A tryptophan, with the largest side chain a protein can offer, sits in a helix of our target, among small nonpolar residues and charged ones. The target is a TipAS antibiotic-recognition domain-containing protein from Actinomycetes, and the binder is a nanobody. All structures and binding outcomes here are computed, not measured.

Target sequence: MDEVSLYLDLVERVLREDPQQREGQAHMNALQRQWPDLAKQIAGTDLDPFSLDHRLPVYLAWVERQLGSSGSPADR

Starting nanobody: QVQLVESGGGLVQAGGSLRLSCAASGFTINDFVAGWYRQAPGKQRELVAAIYVRGYTLYADFVKGRFTISRGNAKNTVYLQMNSLSVEDTAVYYCATLVFDEPRPRYYIYWGQGTQVTVSS

Here is the predicted structure of the unmutated complex.
Amino acid sequence: MDEVSLYLDLVERVLREDPQQREGQAHMNALQRQWPDLAKQIAGTDLDPFSLDHRLPVYLAWVERQLGSSGSPADR
Amino acid sequence: QVQLVESGGGLVQAGGSLRLSCAASGFTINDFVAGWYRQAPGKQRELVAAIYVRGYTLYADFVKGRFTISRGNAKNTVYLQMNSLSVEDTAVYYCATLVFDEPRPRYYIYWGQGTQVTVSS
Repeated sequence: MDEVSLYLDLVERVLREDPQQREGQAHMNALQRQWPDLAKQIAGTDLDPFSLDHRLPVYLAWVERQLGSSGSPADR
Repeated sequence: QVQLVESGGGLVQAGGSLRLSCAASGFTINDFVAGWYRQAPGKQRELVAAIYVRGYTLYADFVKGRFTISRGNAKNTVYLQMNSLSVEDTAVYYCATLVFDEPRPRYYIYWGQGTQVTVSS
């Protein structure tokens, strides 16, 4: 199963749980739920889409890179 | 040494189609997220479409199914097929790829020179 696909399914569920949240907020909440170490790395950085949905394309590229590597973001 | 070169822009009537190409050199573009951005005079540069390493695509809401981003097999190229063009699509279109500053979660974007798309009514 593709980890990026599973993550995107989780984002959709998080959005359904609270439809009032911003899309970027749902992404960070999903990341925190599934991969809290990755969420910790980017919270408050230029990649953090929590309050800024326009960061989503770059954020997703970063998430894809982390999930497609050797499985540990800290191994870099 | 790293270069992105756009082509395929031009003048087109509303309702028409154009295909933009982005040729990469100095690196393998298929190993990176690639995208198309556009900028109209006096406006901020905005995402049009992105294609991710695993093949996922993302489109801006204004695209509304009219554009398709794709990769060229073995050509080190990314395409943007643009259909049902309107005057609001008039802009300079830029190819871009994202590079991350590992291990820090920072990024920077390599841009092409841009190609002008002008849609006349």

Numbering is sequential along each chain and follows no antibody scheme. In the starting model, the binder's CDR2 loop meets target D2, V4, S5 and the helix from P57 to E64. CDR3 covers target V58, A61, W62, R65 and parts of the stretch from I42 to L47. Each design is compared with the parent sequence, meaning the best so far.

## Design 1: two CDR2 positions

Q: What does V53→R + L58→Y do?

A: It underperforms in silico. In the parent sequence, V53 hydrogen-bonds through its backbone to target E64, and L58 rests against target P57. Both replacements are larger, but the variant cannot be placed reliably on the target, and neither change can be singled out.

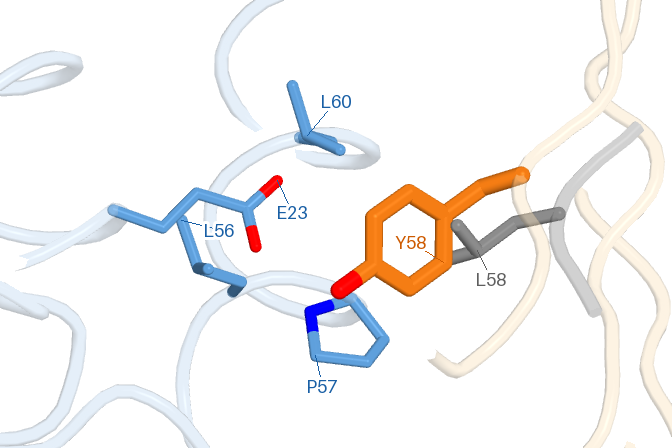
L58→Y, with the old side chain gray, the new one orange, and target E23, L56, P57 and L60 blue. Dashes in these pictures mark polar contacts in a single prediction; the text follows the consensus of the predictions, so the two can differ.

## Design 2: serine at 54

Q: How does R54→S in CDR2 fare?

A: It is predicted to be neutral, and the parent sequence stays. Arginine's salt bridge to target D2 and contact with V4 disappear, while serine keeps the backbone hydrogen bond to target E64 and adds another. Binder Y56 trades target D2, V4 and S5 for L8. The gains may offset the losses.

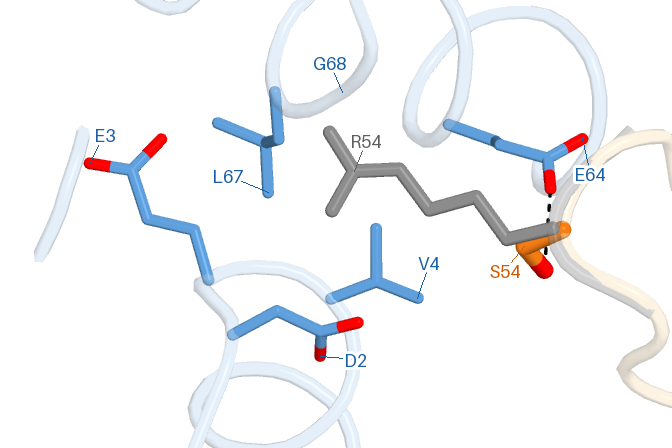
R54→S beside target D2, V4, E64 and G68.

## Design 3: threonine at 107

Q: In CDR3, what follows from Y107→T?

A: The change is predicted to impair binding. The tyrosine lies against target D46, L47 and V58. Threonine also has a hydroxyl but is probably too short to span that patch; its own contacts are uncertain.

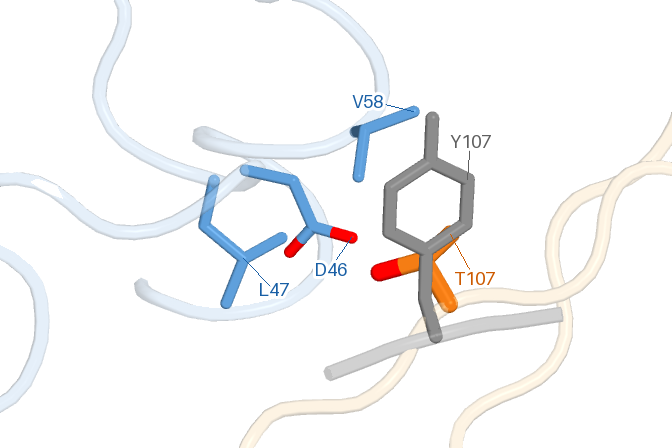
Y107→T beside target D46, L47 and V58.

## Design 4: arginine at 107

Q: What about a longer side chain, Y107→R?

A: This is predicted to be deleterious. Arginine could in principle pair with target D46, but no dependable model shows it doing so. A flexible, charged chain may cover target L47 and V58 less well than a ring.

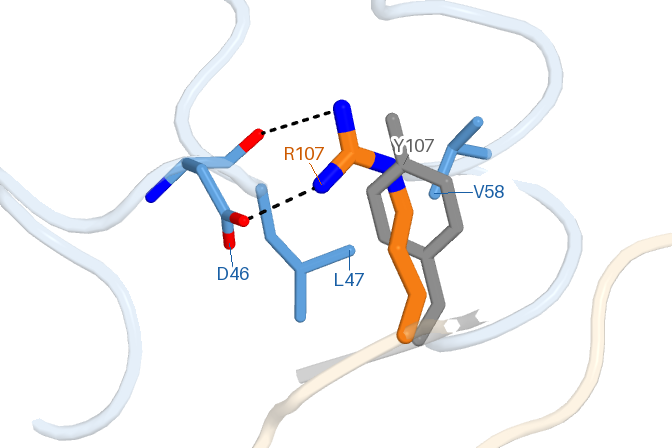
Y107→R with target D46, L47 and V58.

## Design 5: positions 53 and 100

Q: How does V53→R + F100→L, spanning CDR2 and CDR3, compare?

A: The pair is predicted to destabilize the complex. Binder F100 contacts target A61, W62 and R65, next to where the V53 backbone meets target E64. Leucine keeps the nonpolar character without the ring. The variant's placement is unclear, and either change could be responsible.

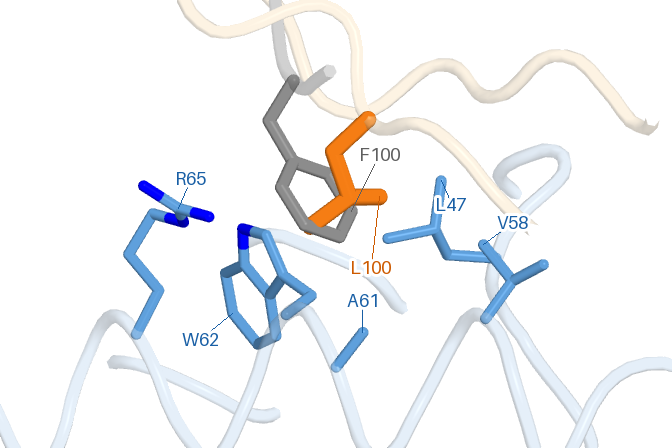
F100→L among target V58, A61, W62 and R65.

## Design 6: two tyrosines

Q: What happens with Y56→P + Y107→F?

A: The design underperforms in silico, with no trustworthy geometry. In CDR2, proline cannot make tyrosine's hydrogen bonds to target D2 and S5, and it constrains the backbone. Phenylalanine at 107 retains the ring but lacks the hydroxyl. Their effects cannot be separated.

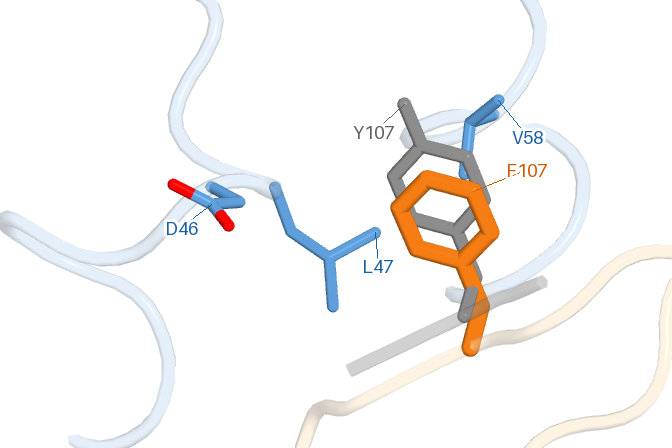
Y107→F near target D46, L47 and V58.

## Design 7: positions 54 and 105

Q: Where does R54→Q + P105→S lead?

A: It is predicted to impair binding. Glutamine lacks the charge that pairs with target D2, and serine removes the CDR3 proline ring lying against target I42 and T45. Since serine at 54 is tolerated, the proline is a tempting explanation, but it is not isolated here and the new contacts are unresolved.

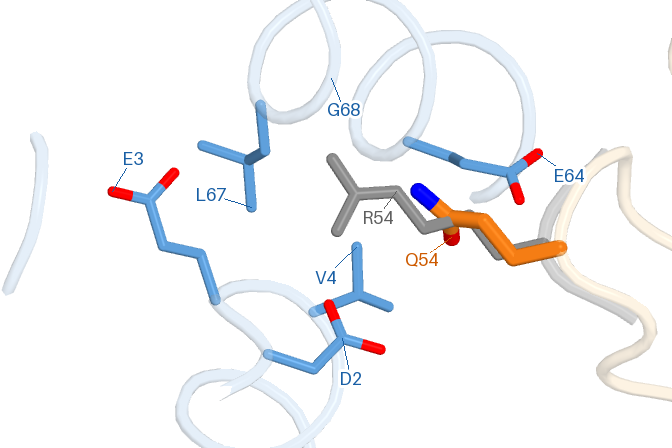
R54→Q, overlaid on the parent sequence's pose, near target D2, V4 and E64.

## Design 8: leucine at 107

Q: How does the nonpolar change Y107→L perform?

A: It is predicted to be deleterious, and its fit is uncertain. Leucine's chemistry should suit target L47 and V58, yet it falls short as threonine and arginine do. This patch seems to prefer tyrosine's broad, flat shape, perhaps with its hydroxyl.

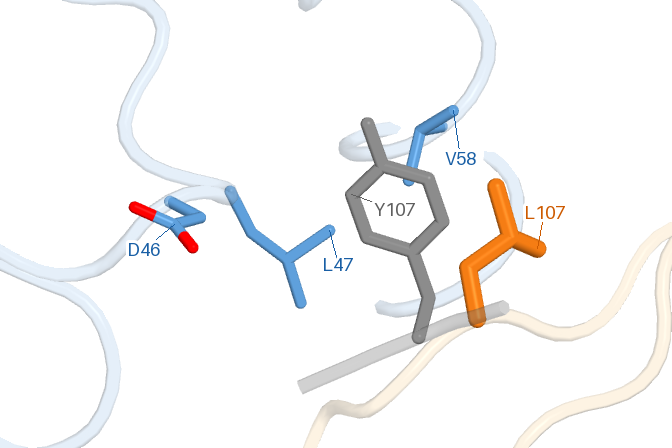
Y107→L alongside target D46, L47 and V58.

## Design 9: aspartate at 105

Q: What does P105→D do in CDR3?

A: It is predicted to destabilize the complex. A rigid ring touching target I42 and T45 gives way to a charge that is costly to bury. That cost, or a looser loop, may explain the result, though no reliable structure distinguishes them.

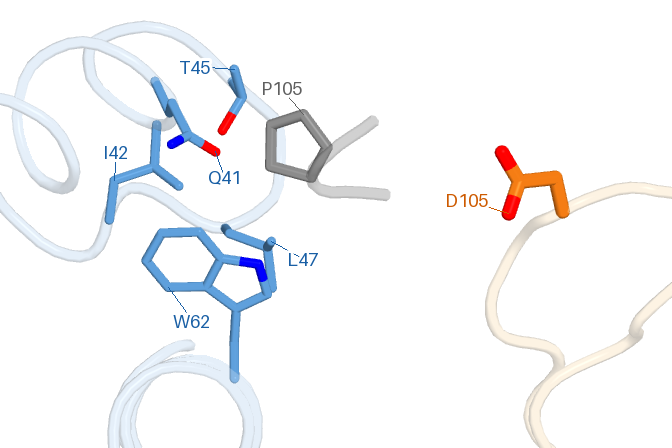
P105→D, superimposed on the parent sequence's pose, near target I42, T45 and L47.

## Design 10: leucine at 103

Q: And the nearby change P103→L?

A: It underperforms in silico. Binder P103 has no consistent contact with the target, and the variant cannot be positioned with confidence, so contacts do not explain this. Proline may help shape CDR3.

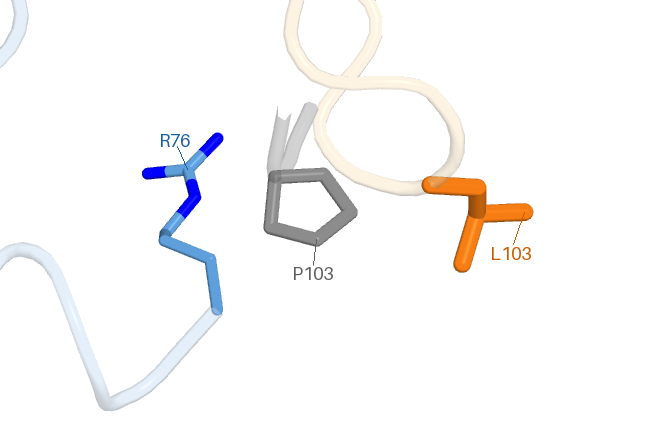
P103→L, laid onto the parent sequence's pose, with target R76.

## Design 11: positions 56 and 98

Q: What comes of Y56→F + L98→I, in CDR2 and CDR3?

A: The pair is predicted to improve binding greatly, and this becomes the parent sequence. F56 gives up tyrosine's hydrogen bonds to target D2 and S5, keeps V4, and adds L8 and E64. I98 touches target V58 as leucine does. Binder R54 gains a hydrogen bond to the target G68 backbone, while P105 loses target I42. Without its hydroxyl, the ring may settle better on nonpolar surface, but neither change can take sole credit.

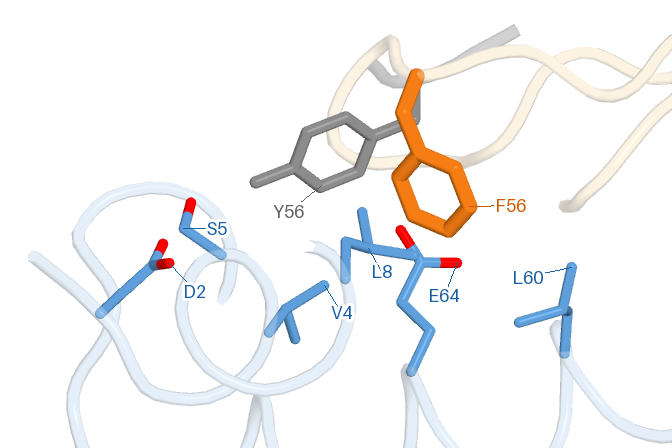
Y56→F among target D2, V4, S5, L8 and E64.

## Design 12: valine at 100

Q: What is the effect of shrinking a CDR3 side chain with F100→V?

A: It outperforms the parent sequence in silico and is carried forward. Valine keeps target A61 and W62 but lets go of V58 and R65. Meanwhile, binder F56 reaches target L60, I98 reaches target P57, and E102 hydrogen-bonds to target Q66. Less bulk here may let neighbouring residues sit closer to the helix.

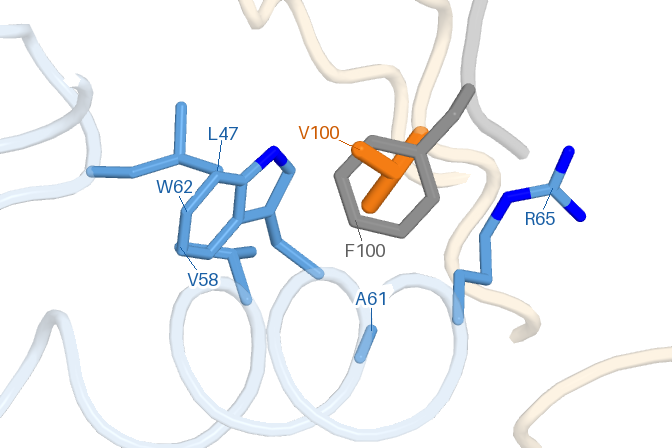
F100→V facing target V58, A61, W62 and R65.

## Design 13: proline at 102

Q: Further along CDR3, how does E102→P fare?

A: It is predicted to be beneficial and joins the parent sequence. Glutamate's hydrogen bond to target Q66 is replaced by a ring nestled against W62, R65 and Q66, and the binder's R104 backbone now hydrogen-bonds to target W62. Some CDR2 contacts lapse, including that of F56 with target L60. Proline plausibly both covers the tryptophan and steadies the loop.

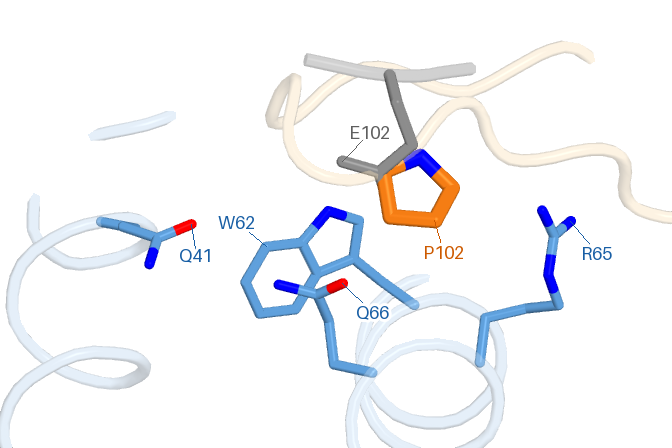
E102→P beside target W62, R65 and Q66.

## Design 14: positions 53 and 100 again

Q: What does V53→K + V100→F do to this parent sequence?

A: It is predicted to impair binding severely. Lysine preserves the backbone bond to target E64, and phenylalanine adds target V58, but binder L58 loses target L56 and I98 loses target P57. A bulky residue 100 propping the surfaces apart would agree with design 12, although lysine may contribute.

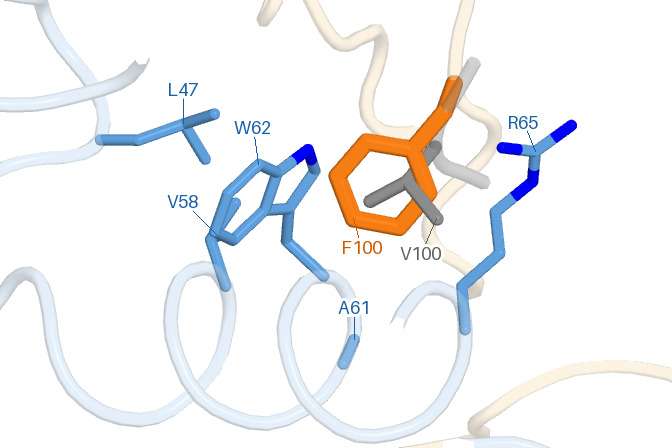
V100→F with target V58, A61, W62 and R65.

## Design 15: positions 56 and 103

Q: How does F56→M + P103→E compare?

A: It underperforms in silico by a wide margin. Of phenylalanine's target partners V4, L8 and E64, methionine retains only L8. Binder P103 just grazes target Q41, W62 and Q66, and glutamate finds no lasting contact. Gains elsewhere in CDR3 apparently fail to compensate, and the cost could come from either change.

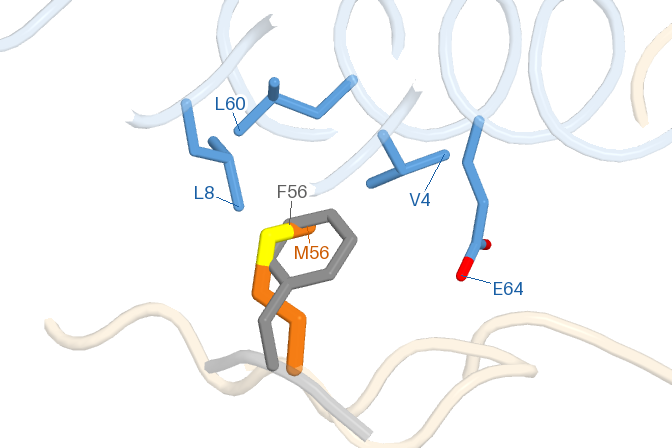
F56→M near target V4, L8, L60 and E64.

## Design 16: arginine at 56

Q: What about F56→R alone?

A: It is predicted to be strongly deleterious. Arginine touches only target L8 and forms no salt bridge with E64. Neighbouring binder R54 also stops lying against target V4 and E64. As with methionine, a flexible chain seems a poor substitute for a flat ring on this patch.

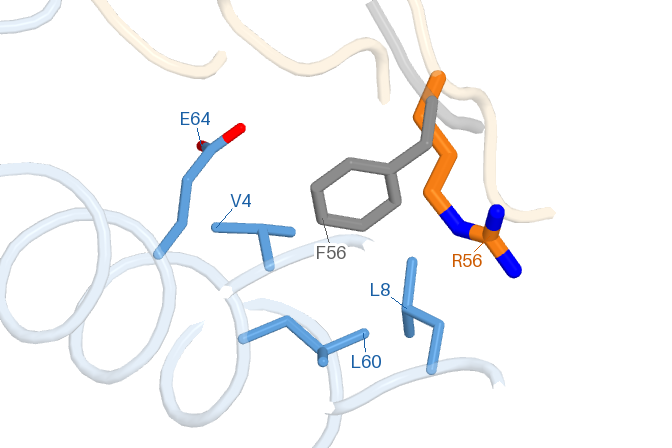
F56→R among target V4, L8, L60 and E64.

## Design 17: arginine at 102

Q: What follows from P102→R in CDR3?

A: The change is predicted to destabilize the complex markedly, leaving no credible bound arrangement. It removes the ring that fits against target W62, R65 and Q66. Lost rigidity and a positive charge near target R65 are both possible causes.

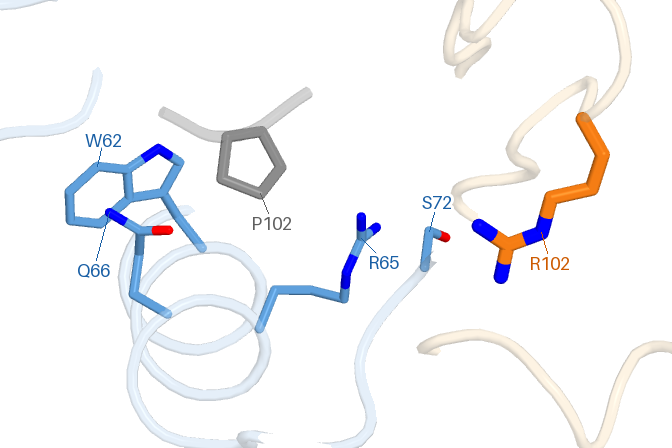
P102→R, overlaid on the parent sequence's pose, near target W62, R65 and Q66.

## Design 18: neighbours in CDR2

Q: How does Y52→V + V53→R perform?

A: It underperforms sharply in silico. Valine keeps target L60 and E64 but loses A61 and tyrosine's hydrogen bond to the P57 backbone. R53 keeps the backbone bond and leans on target E64 and R65, bringing two positive charges together. Binder F56 also loses target V4 and E64. The missing tyrosine, charge repulsion or both may be responsible.

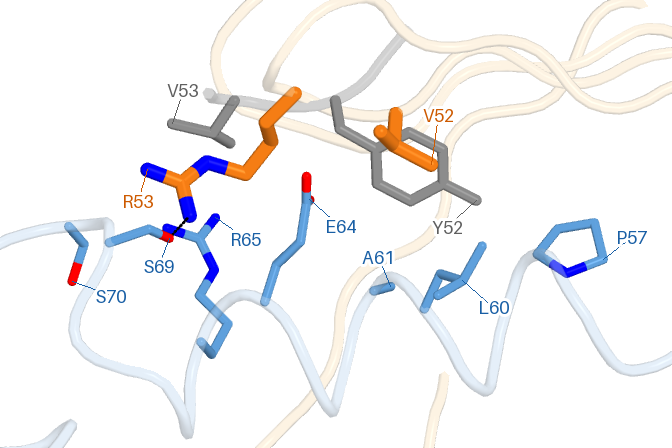
Y52→V + V53→R along target P57, L60, A61, E64 and R65.

## Design 19: tyrosine at 32

Q: In CDR1, what does F32→Y do?

A: It is predicted to be neutral and is not kept. Neither ring makes steady contact with the target, so the added hydroxyl probably has little to act on.

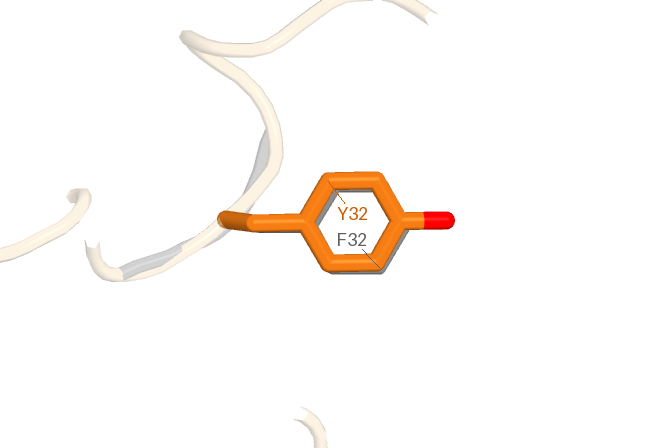
F32→Y, with no target residue close enough to be drawn.

## What this target wants

The best design overall is design 13, carrying Y56→F + L98→I + F100→V + E102→P. It far outperforms the starting nanobody in silico, and its interface is modelled with confidence.

Final sequence: QVQLVESGGGLVQAGGSLRLSCAASGFTINDFVAGWYRQAPGKQRELVAAIYVRGFTLYADFVKGRFTISRGNAKNTVYLQMNSLSVEDTAVYYCATIVVDPPRPRYYIYWGQGTQVTVSS

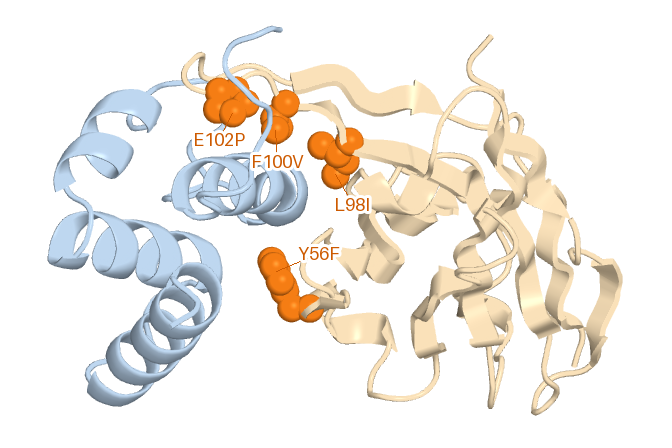
The final complex, with the target pale blue, the binder pale orange, and side chains that differ from the start as orange spheres.

The predictions favor a close, largely nonpolar fit along the target helix from L56 to Q66. In CDR2, they favor aromatic rings: Y52 lies on the helix and hydrogen-bonds to the target P57 backbone, while F56 covers target V4, L8 and E64. The backbones of binder residues 53 and 54 hold target E64, whereas the R54 salt bridge appears dispensable, at least in the starting design.

In CDR3, they favor compact side chains against the helix: I98 on target P57, V58 and A61, with V100 and P102 around target W62. The evidence for I98 is shared with F56, since they enter together. Prolines at binder 103 and 105 are preferred to the replacements tried, as is tyrosine at 107 against target L47 and V58.

The predictions disfavor a bulky ring at binder position 100, non-aromatic residues at 56 or 107, and charged residues at 102 or 105. Every design with a positive charge at 53, near target R65, also underperforms in silico, though always with a second change that may share the blame.